# Side-chain changes in a minibinder against AVR-Pia

AVR-Pia is an effector protein of the blast fungus Pyricularia. The site considered here comprises a largely hydrophobic helical segment near its amino terminus and a group of strands bearing aromatic and charged side chains.

Target sequence: MHFSTIFIPFALAALKVSAAPARFCVYYDGHLPATRVLLMYVRIGTTATITARGHEFEVEAKDQNCKVILTNGKQAPDWLAAEPY

Starting binder, with 85 residues and two helices: HLIKKIIITTIIHRMLSARIQELLDKYDALYQKIQAAKKSGGDKKQIKRDQAELEKLEQEIAKLLKLFKIVTKLLKKLIAIFKSQ

Computed backbone of the complex, before any changes:
């Protein structure tokens, strides 16, 4: 039995874990990966208060799509972004 | 040798994934502790210390996330090269 026969499934399993459903939404000021500024990590299924640009925003991390949702129902600023992790 | 590189990269990938999850869980727990202390009118000095630790965790997680993305990309590339042989 070749080592590759054993380790390739192991390596594929590790990659599959990284593709698993996200547990957190990562919030940024800005959309571009090169210039955006990290704000906060929020566990999916919870709410949290983010401070950015001198304002406080209470966000709901509803699901793994990480749509930016403010708990007060108002539209989020266009520069406030989120992505799953 | 290619197989050796795949084995080592897979181990690093797994270690990073586990460490990031550990730190994210600590981050979330500390955030909840801070919010609870604010609501109960807890010790302001302790709240400030906990906020500083939260910022430290935030930056550590950000660094590990960047490294994790690099290692994930490398692992995918190595596996693709192996399969092409």
């Amino acid at each position: 039995m070749h080592f590759s026969t054993i380790f390739i499934p192991f390596a594929l399993a590790a990659l599959k874990v990284s593709a698993a459903p996200a547990r957190f939404c990562v919030y940024y000021d800005g959309h571009l990966p090169a210039t955006r500024v990290l704000l906060m990590y929020v566990r999916i299924g919870t709410t949290a208060t983010i401070t950015a640009r001198g304002h406080e925003f209470e966000v709901e991390a509803k699901d793994q799509n990480c749509k930016v949702i403010l708990t007060n129902g108002k539209q989020a600023p266009d520069w406030l972004a989120a992505e799953p992790y | 040798h290619l197989i050796k590189k795949i084995i080592i990269t897979t181990i690093i990938h797994r270690m990073l994934s586990a460490r990031i999850q550990e730190l994210l869980d600590k981050y979330d727990a500390l955030y909840q502790k801070i919010q609870a202390a604010k609501k109960s009118g807890g010790d302001k000095k302790q709240i400030k210390r906990d906020q500083a630790e939260l910022e430290k965790l935030e930056q550590e997680i950000a660094k590990l996330l960047k490294l994790f993305k690099i290692v994930t990309k490398l692992l995918k590339k190595l596996i693709a090269i192996f399969k092409s042989q």

All structures and effects on binding described here are computed predictions, not laboratory measurements. Each trial is compared with the working design, the best variant up to that point.

## Trial 1: phenylalanine in place of Tyr27

Phenylalanine at binder position 27 is predicted to destabilize the complex greatly. The tyrosine, in the first helix, rests against target Met40 and Tyr41, whereas the variant cannot be placed reliably. Only a hydroxyl is removed, and these contacts do not explain its importance.

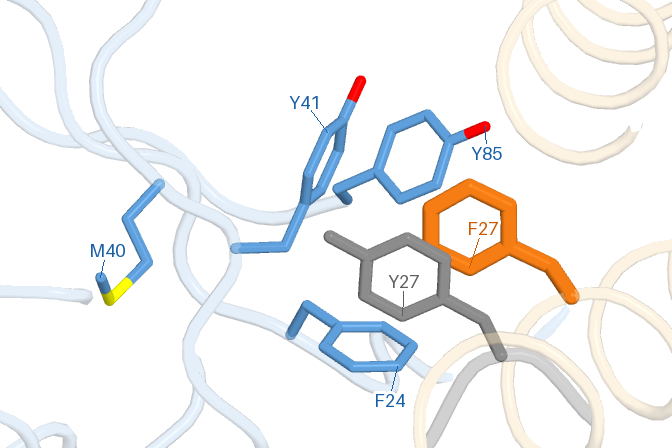
Phenylalanine (orange) in place of Tyr27 (gray), with target Met40 and Tyr41 (blue). The close-ups each come from a single predicted structure, whose polar contacts are dashed; the text follows the consensus of the predictions, so the two can differ.

## Trial 2: tyrosine in place of Leu24

Tyrosine at position 24 is predicted to be strongly destabilizing. The leucine sits among target Phe24, Tyr41 and Tyr85, and no dependable binding mode remains after the change. This aromatic cluster probably lacks room for a larger, more polar side chain.

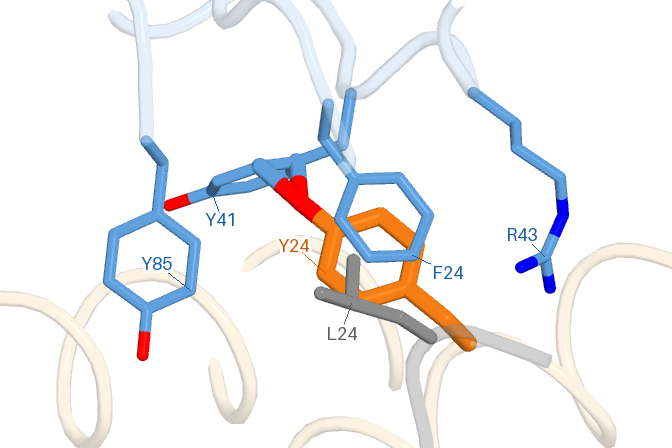
Tyrosine in place of Leu24, with target Phe24, Tyr41 and Tyr85.

## Trial 3: valine in place of Glu58, leucine in place of Phe68

Together, Val58 and Leu68 in the second helix are predicted to destabilize the complex. Valine keeps the glutamate's contacts with target Leu38 and Tyr41, but leucine only grazes target Ser18 and Tyr85, where phenylalanine packs. Binder Lys69 also loses its salt bridge to target Glu83. Either change could be responsible.

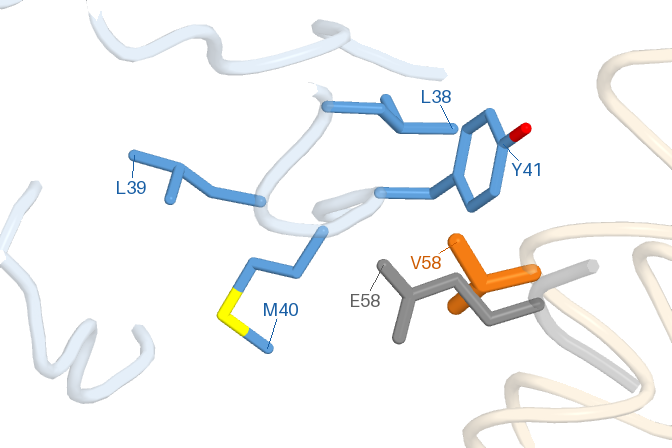
Valine in place of Glu58, with target Leu38 and Tyr41.

## Trial 4: histidine in place of Tyr27, glycine in place of Phe82

A large destabilization is predicted for His27 with Gly82. The original rings meet target Met40 and Tyr41, and Ser4 and Ile8, respectively; the variant's placement is uncertain. Disturbing both ends of the interface may be too costly, and glycine also tends to weaken helices.

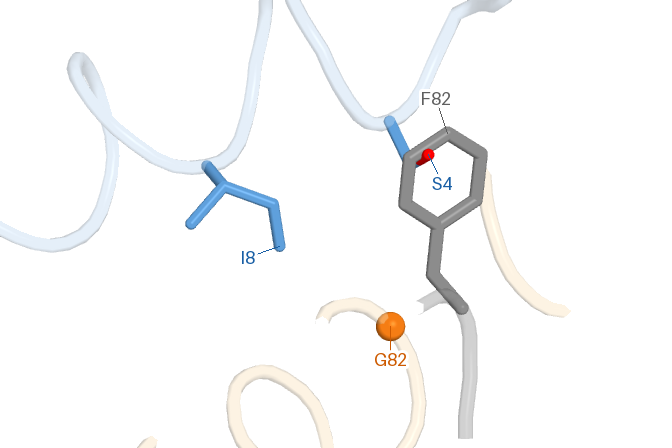
Glycine in place of Phe82, with target Ser4 and Ile8.

## Trial 5: tryptophan in place of Tyr31

Tryptophan at position 31 is predicted to destabilize the complex severely. Tyrosine lies against target Met40 and Ala48 and hydrogen-bonds to the backbone of target Thr49. The variant has no reliable docking, plausibly because the bulkier indole cannot reproduce that geometry.

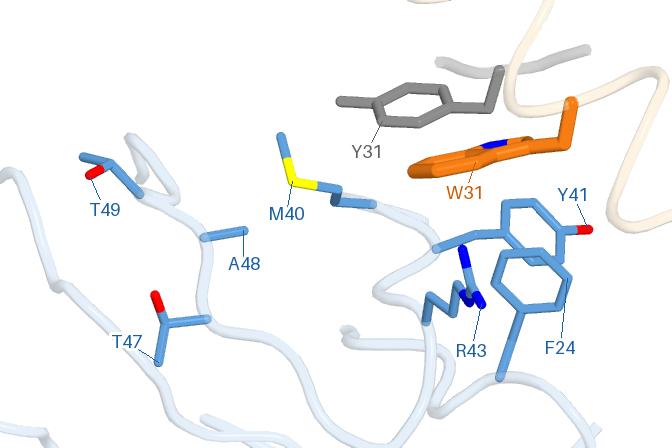
Tryptophan in place of Tyr31, with target Met40, Ala48 and Thr49.

## Trial 6: isoleucine in place of Asp25

With isoleucine at position 25, the complex is predicted to be far less stable. Aspartate forms salt bridges with target Arg23 and Arg43. A hydrocarbon cannot pair with these charges, which may be why no convincing bound arrangement emerges.

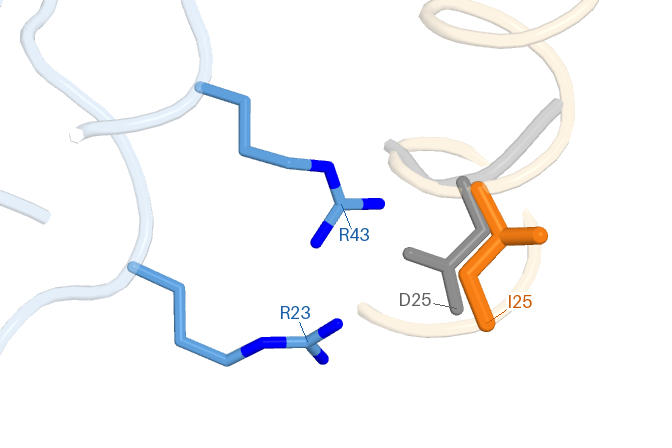
Isoleucine in place of Asp25, overlaid on the earlier design's pose, with target Arg23 and Arg43.

## Trial 7: methionine in place of Phe82

Methionine at position 82 leaves predicted stability essentially unchanged and is not retained. Like phenylalanine, it covers target Ser4 and Ile8, suggesting that this patch accepts a flexible hydrophobic chain as readily as a ring.

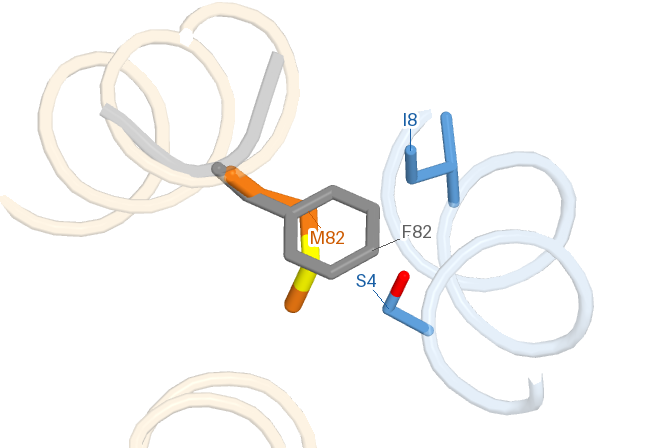
Methionine in place of Phe82, with target Ser4 and Ile8.

## Trial 8: isoleucine in place of Leu65

Isoleucine at position 65 is predicted to stabilize the complex and enters the working design. Leucine contacts target Tyr41 and Tyr85, isoleucine only the latter. Meanwhile, binder Asp28 gains packing against target Arg43, and binder Phe68 loses contact with target Tyr85. A subtle reseating may help, but the contacts give no clear explanation.

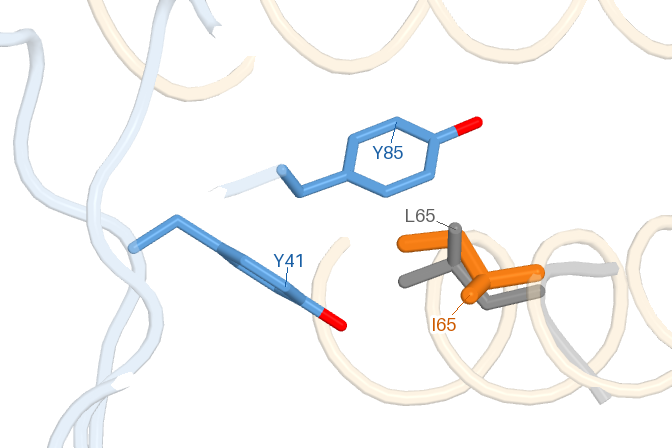
Isoleucine in place of Leu65, with target Tyr41 and Tyr85.

## Trial 9: leucine in place of Gln21, tryptophan in place of Ile61

Introducing Leu21 and Trp61 is predicted to destabilize the complex greatly. Glutamine hydrogen-bonds to target Arg23 and isoleucine abuts target Tyr41, while the variant finds no trustworthy position. Crowding at target Tyr41 is a possible cause, although neither change is tested alone.

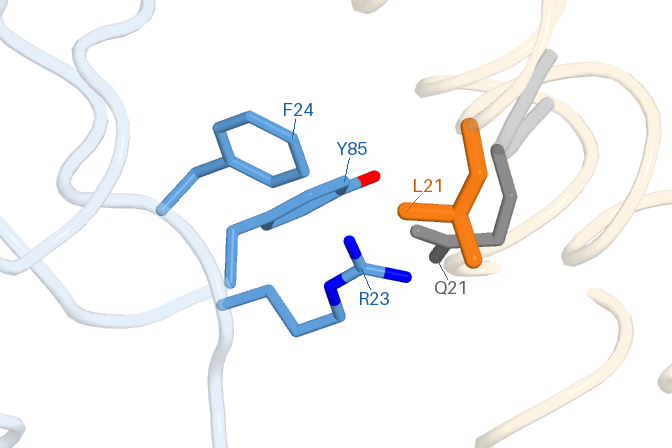
Leucine in place of Gln21, with target Arg23, Phe24 and Tyr85.

## Trial 10: methionine in place of Arg14, isoleucine in place of Phe68

The binder pair Met14 and Ile68 is predicted to stabilize the complex, and both are carried forward. Methionine preserves arginine's packing against target Phe10 and Ala14, and may suit this nonpolar surface because it is uncharged. Isoleucine gives up phenylalanine's contact with target Ser18 and only brushes target Tyr85. Binder His13 now hydrogen-bonds to that serine, and binder Ile6 and Thr10 reach target Phe7. The two contributions cannot be separated.

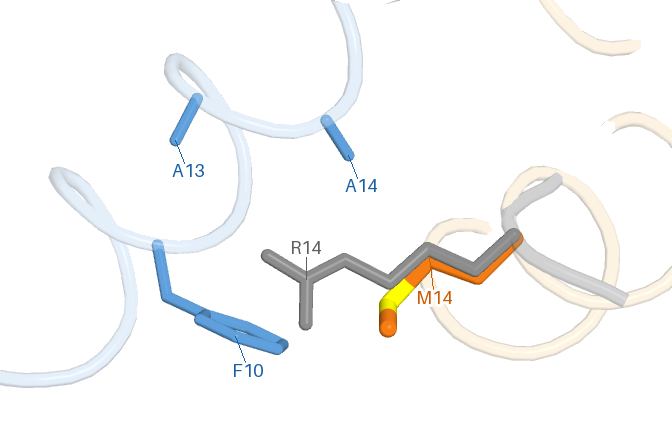
Methionine in place of Arg14, with target Phe10 and Ala14.

## Trial 11: lysine in place of Glu58

Lysine at position 58 is predicted to stabilize the complex and joins the working design. It retains the packing against target Leu38 and Tyr41 and the hydrogen bond from its own backbone to that tyrosine. It adds hydrogen bonds to the backbone of target Leu38 and Leu39. These probably explain the gain, since an ammonium group can donate to carbonyl oxygens and a carboxylate cannot.

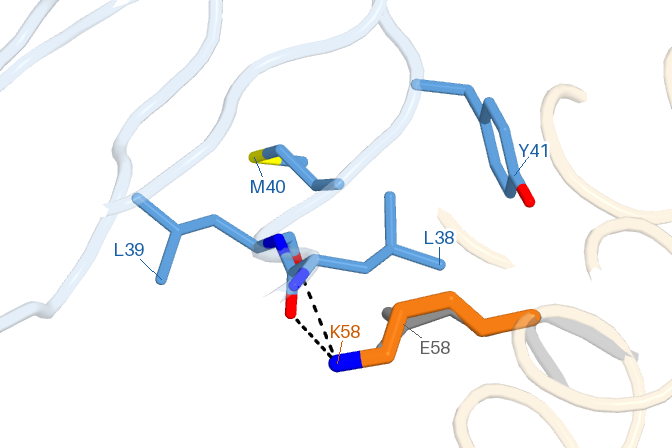
Lysine in place of Glu58, with target Leu38, Leu39 and Tyr41.

## Trial 12: methionine in place of Ile7

Methionine at position 7 has no appreciable predicted effect, so isoleucine stays. Both lie against target Phe3 and Phe7, which appear to accept either hydrophobic shape.

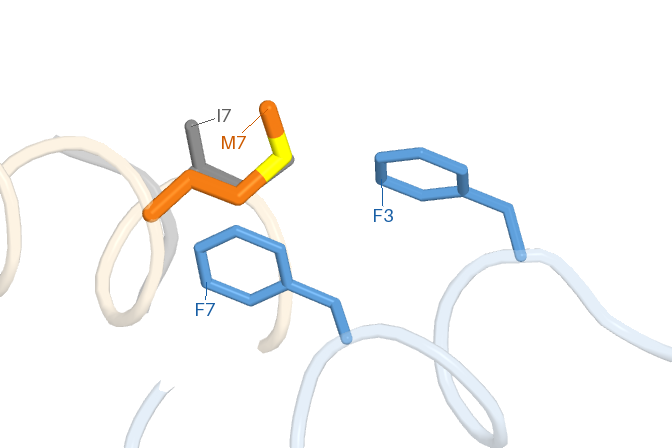
Methionine in place of Ile7, with target Phe3 and Phe7.

## Trial 13: lysine in place of Gln21, glycine in place of Ala62

Predicted stability is about the same with Lys21 and Gly62, and neither is kept. Glutamine's hydrogen bond to target Arg23 gives way to packing and a bond from the lysine backbone. Glycine preserves alanine's backbone hydrogen bond to target Tyr41, which requires no side chain.

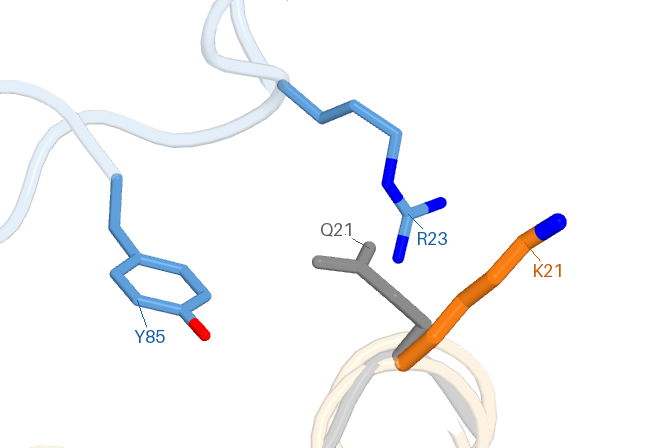
Lysine in place of Gln21, with target Arg23 and Tyr85.

## Trial 14: isoleucine in place of Thr10, methionine in place of Ile65

Combining Ile10 and Met65 is predicted to be neutral, leaving the working design unchanged. Position 10 keeps target Ala11 but trades Phe7 and Phe10 for Ala14. Methionine reaches target Tyr41 as well as Tyr85. Gains and losses in packing may cancel.

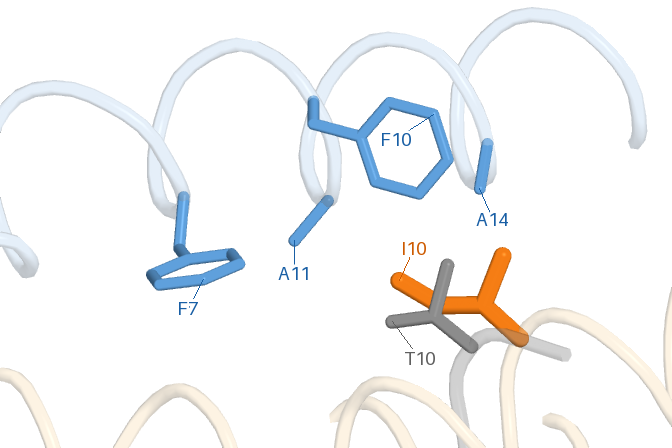
Isoleucine in place of Thr10, with target Phe7, Phe10, Ala11 and Ala14.

## Trial 15: alanine in place of Ser17, glutamate in place of Ile20

Ala17 with Glu20 in the binder is predicted to destabilize the complex. Alanine loses serine's marginal contact with target Val17. Glutamate retains isoleucine's packing against target Tyr85 and adds a hydrogen bond to it. Partly burying a charge may cost more than that bond returns, though the alanine could also contribute.

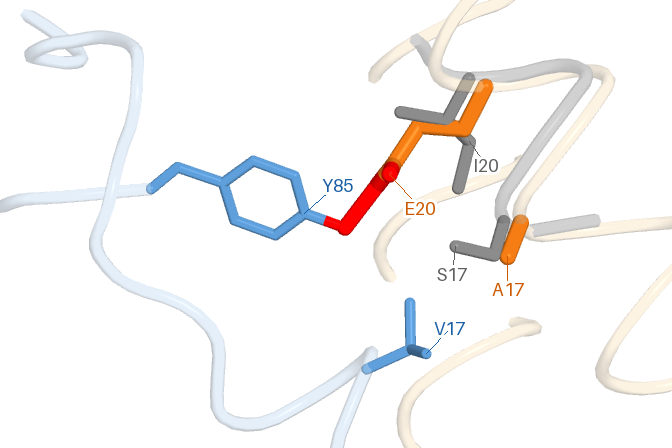
Glutamate in place of Ile20 and alanine in place of Ser17, with target Val17 and Tyr85.

## Trial 16: glutamine in place of both Tyr27 and Asp28

Glutamines at positions 27 and 28 are predicted to destabilize the complex strongly. The binder shifts, with Gln27 keeping contact with target Tyr41, bonding to its backbone and reaching target Met40. Gln28 lacks aspartate's salt bridge to target Arg43 and its packing against target Phe24 and Arg43. The new contacts apparently cannot compensate for losing both ring and charge.

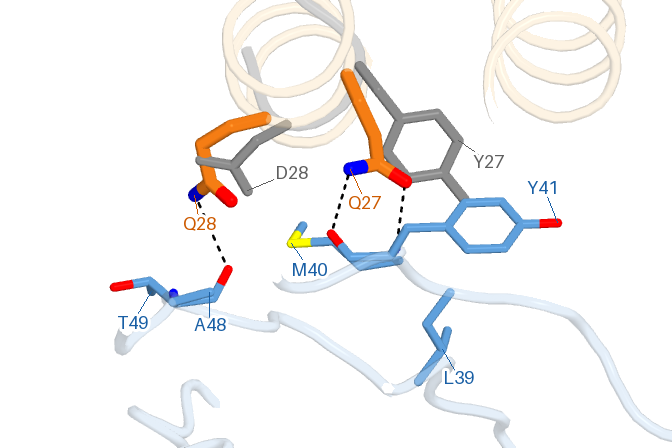
Glutamines in place of Tyr27 and Asp28, with the old binder overlaid on the new pose beside target Met40, Tyr41 and Thr49.

## Trial 17: lysine in place of Gln21

Alone, lysine at position 21 is predicted neither to stabilize nor to destabilize the complex, and is not adopted. Packing against target Arg23 replaces the hydrogen bond to it, suggesting that this bond is dispensable.

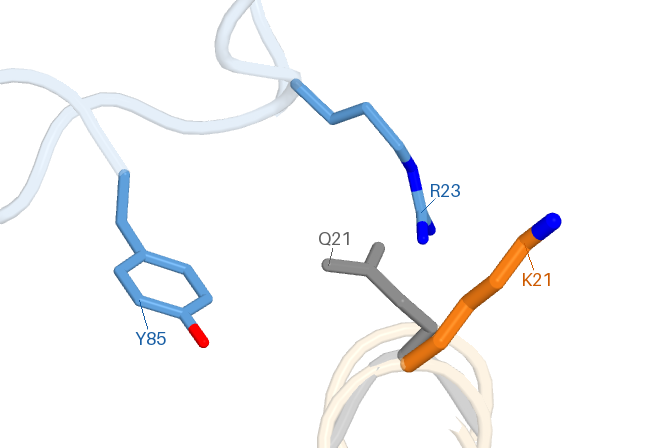
Lysine in place of Gln21, with target Arg23 and Tyr85.

## Trial 18: threonine in place of Ile20, isoleucine in place of Lys83

Introducing Thr20 and Ile83 makes little predicted difference, and neither is retained. Threonine still meets target Tyr85, so a smaller uncharged residue seems adequate. Lysine only skims target Leu12, and its replacement makes no consistent contact.

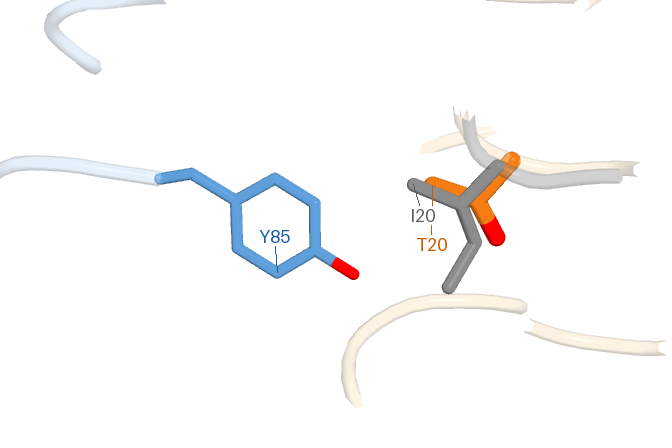
Threonine in place of Ile20, with target Tyr85.

## Trial 19: lysine in place of Thr10, tyrosine in place of Gln21

With Lys10 and Tyr21, predicted stability holds level and the working design stands. The binder shifts, and lysine gives up threonine's packing against target Phe7, Phe10 and Ala11. Tyrosine replaces glutamine's hydrogen bond with packing against target Arg23, Phe24 and Tyr85 and a bond to the Tyr85 backbone, perhaps offsetting that loss.

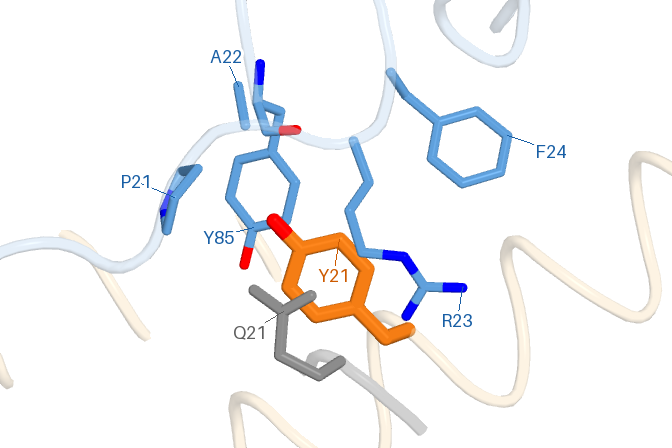
Tyrosine in place of Gln21, with target Arg23, Phe24 and Tyr85.

## The final design

The best design comes from trial 11 and carries Met14, Lys58, Ile65 and Ile68. Its complex is predicted to be far more stable than the starting one.

Final sequence: HLIKKIIITTIIHMMLSARIQELLDKYDALYQKIQAAKKSGGDKKQIKRDQAELEKLKQEIAKLIKLIKIVTKLLKKLIAIFKSQ

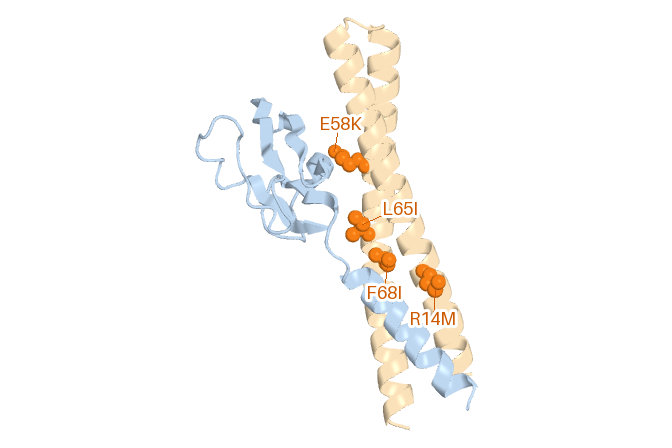
The final complex, with the target pale blue, the binder pale orange and side chains differing from the start as orange spheres.

## What the target wants from a binder

Against the target strands, the predictions favor a first helix with leucine at 24, tyrosines at 27 and 31, and aspartates at 25 and 28 facing target Arg23 and Arg43, although position 28 is tested only in a pair. In the second helix they favor lysine at 58, donating hydrogen bonds to the target backbone, and isoleucine at 65 beside target Tyr85.

Along the target's helical segment, they favor mostly nonpolar packing, including methionine at 14 when paired with isoleucine at 68. Binder positions 7 and 82 accept methionine, and 21 accepts varied side chains.

The predictions disfavor larger rings at 24 or 31, removing the hydroxyl at 27 and replacing the acid at 25 with a hydrophobic residue. Paired changes also argue, less firmly, against tryptophan at 61 and glutamate at 20.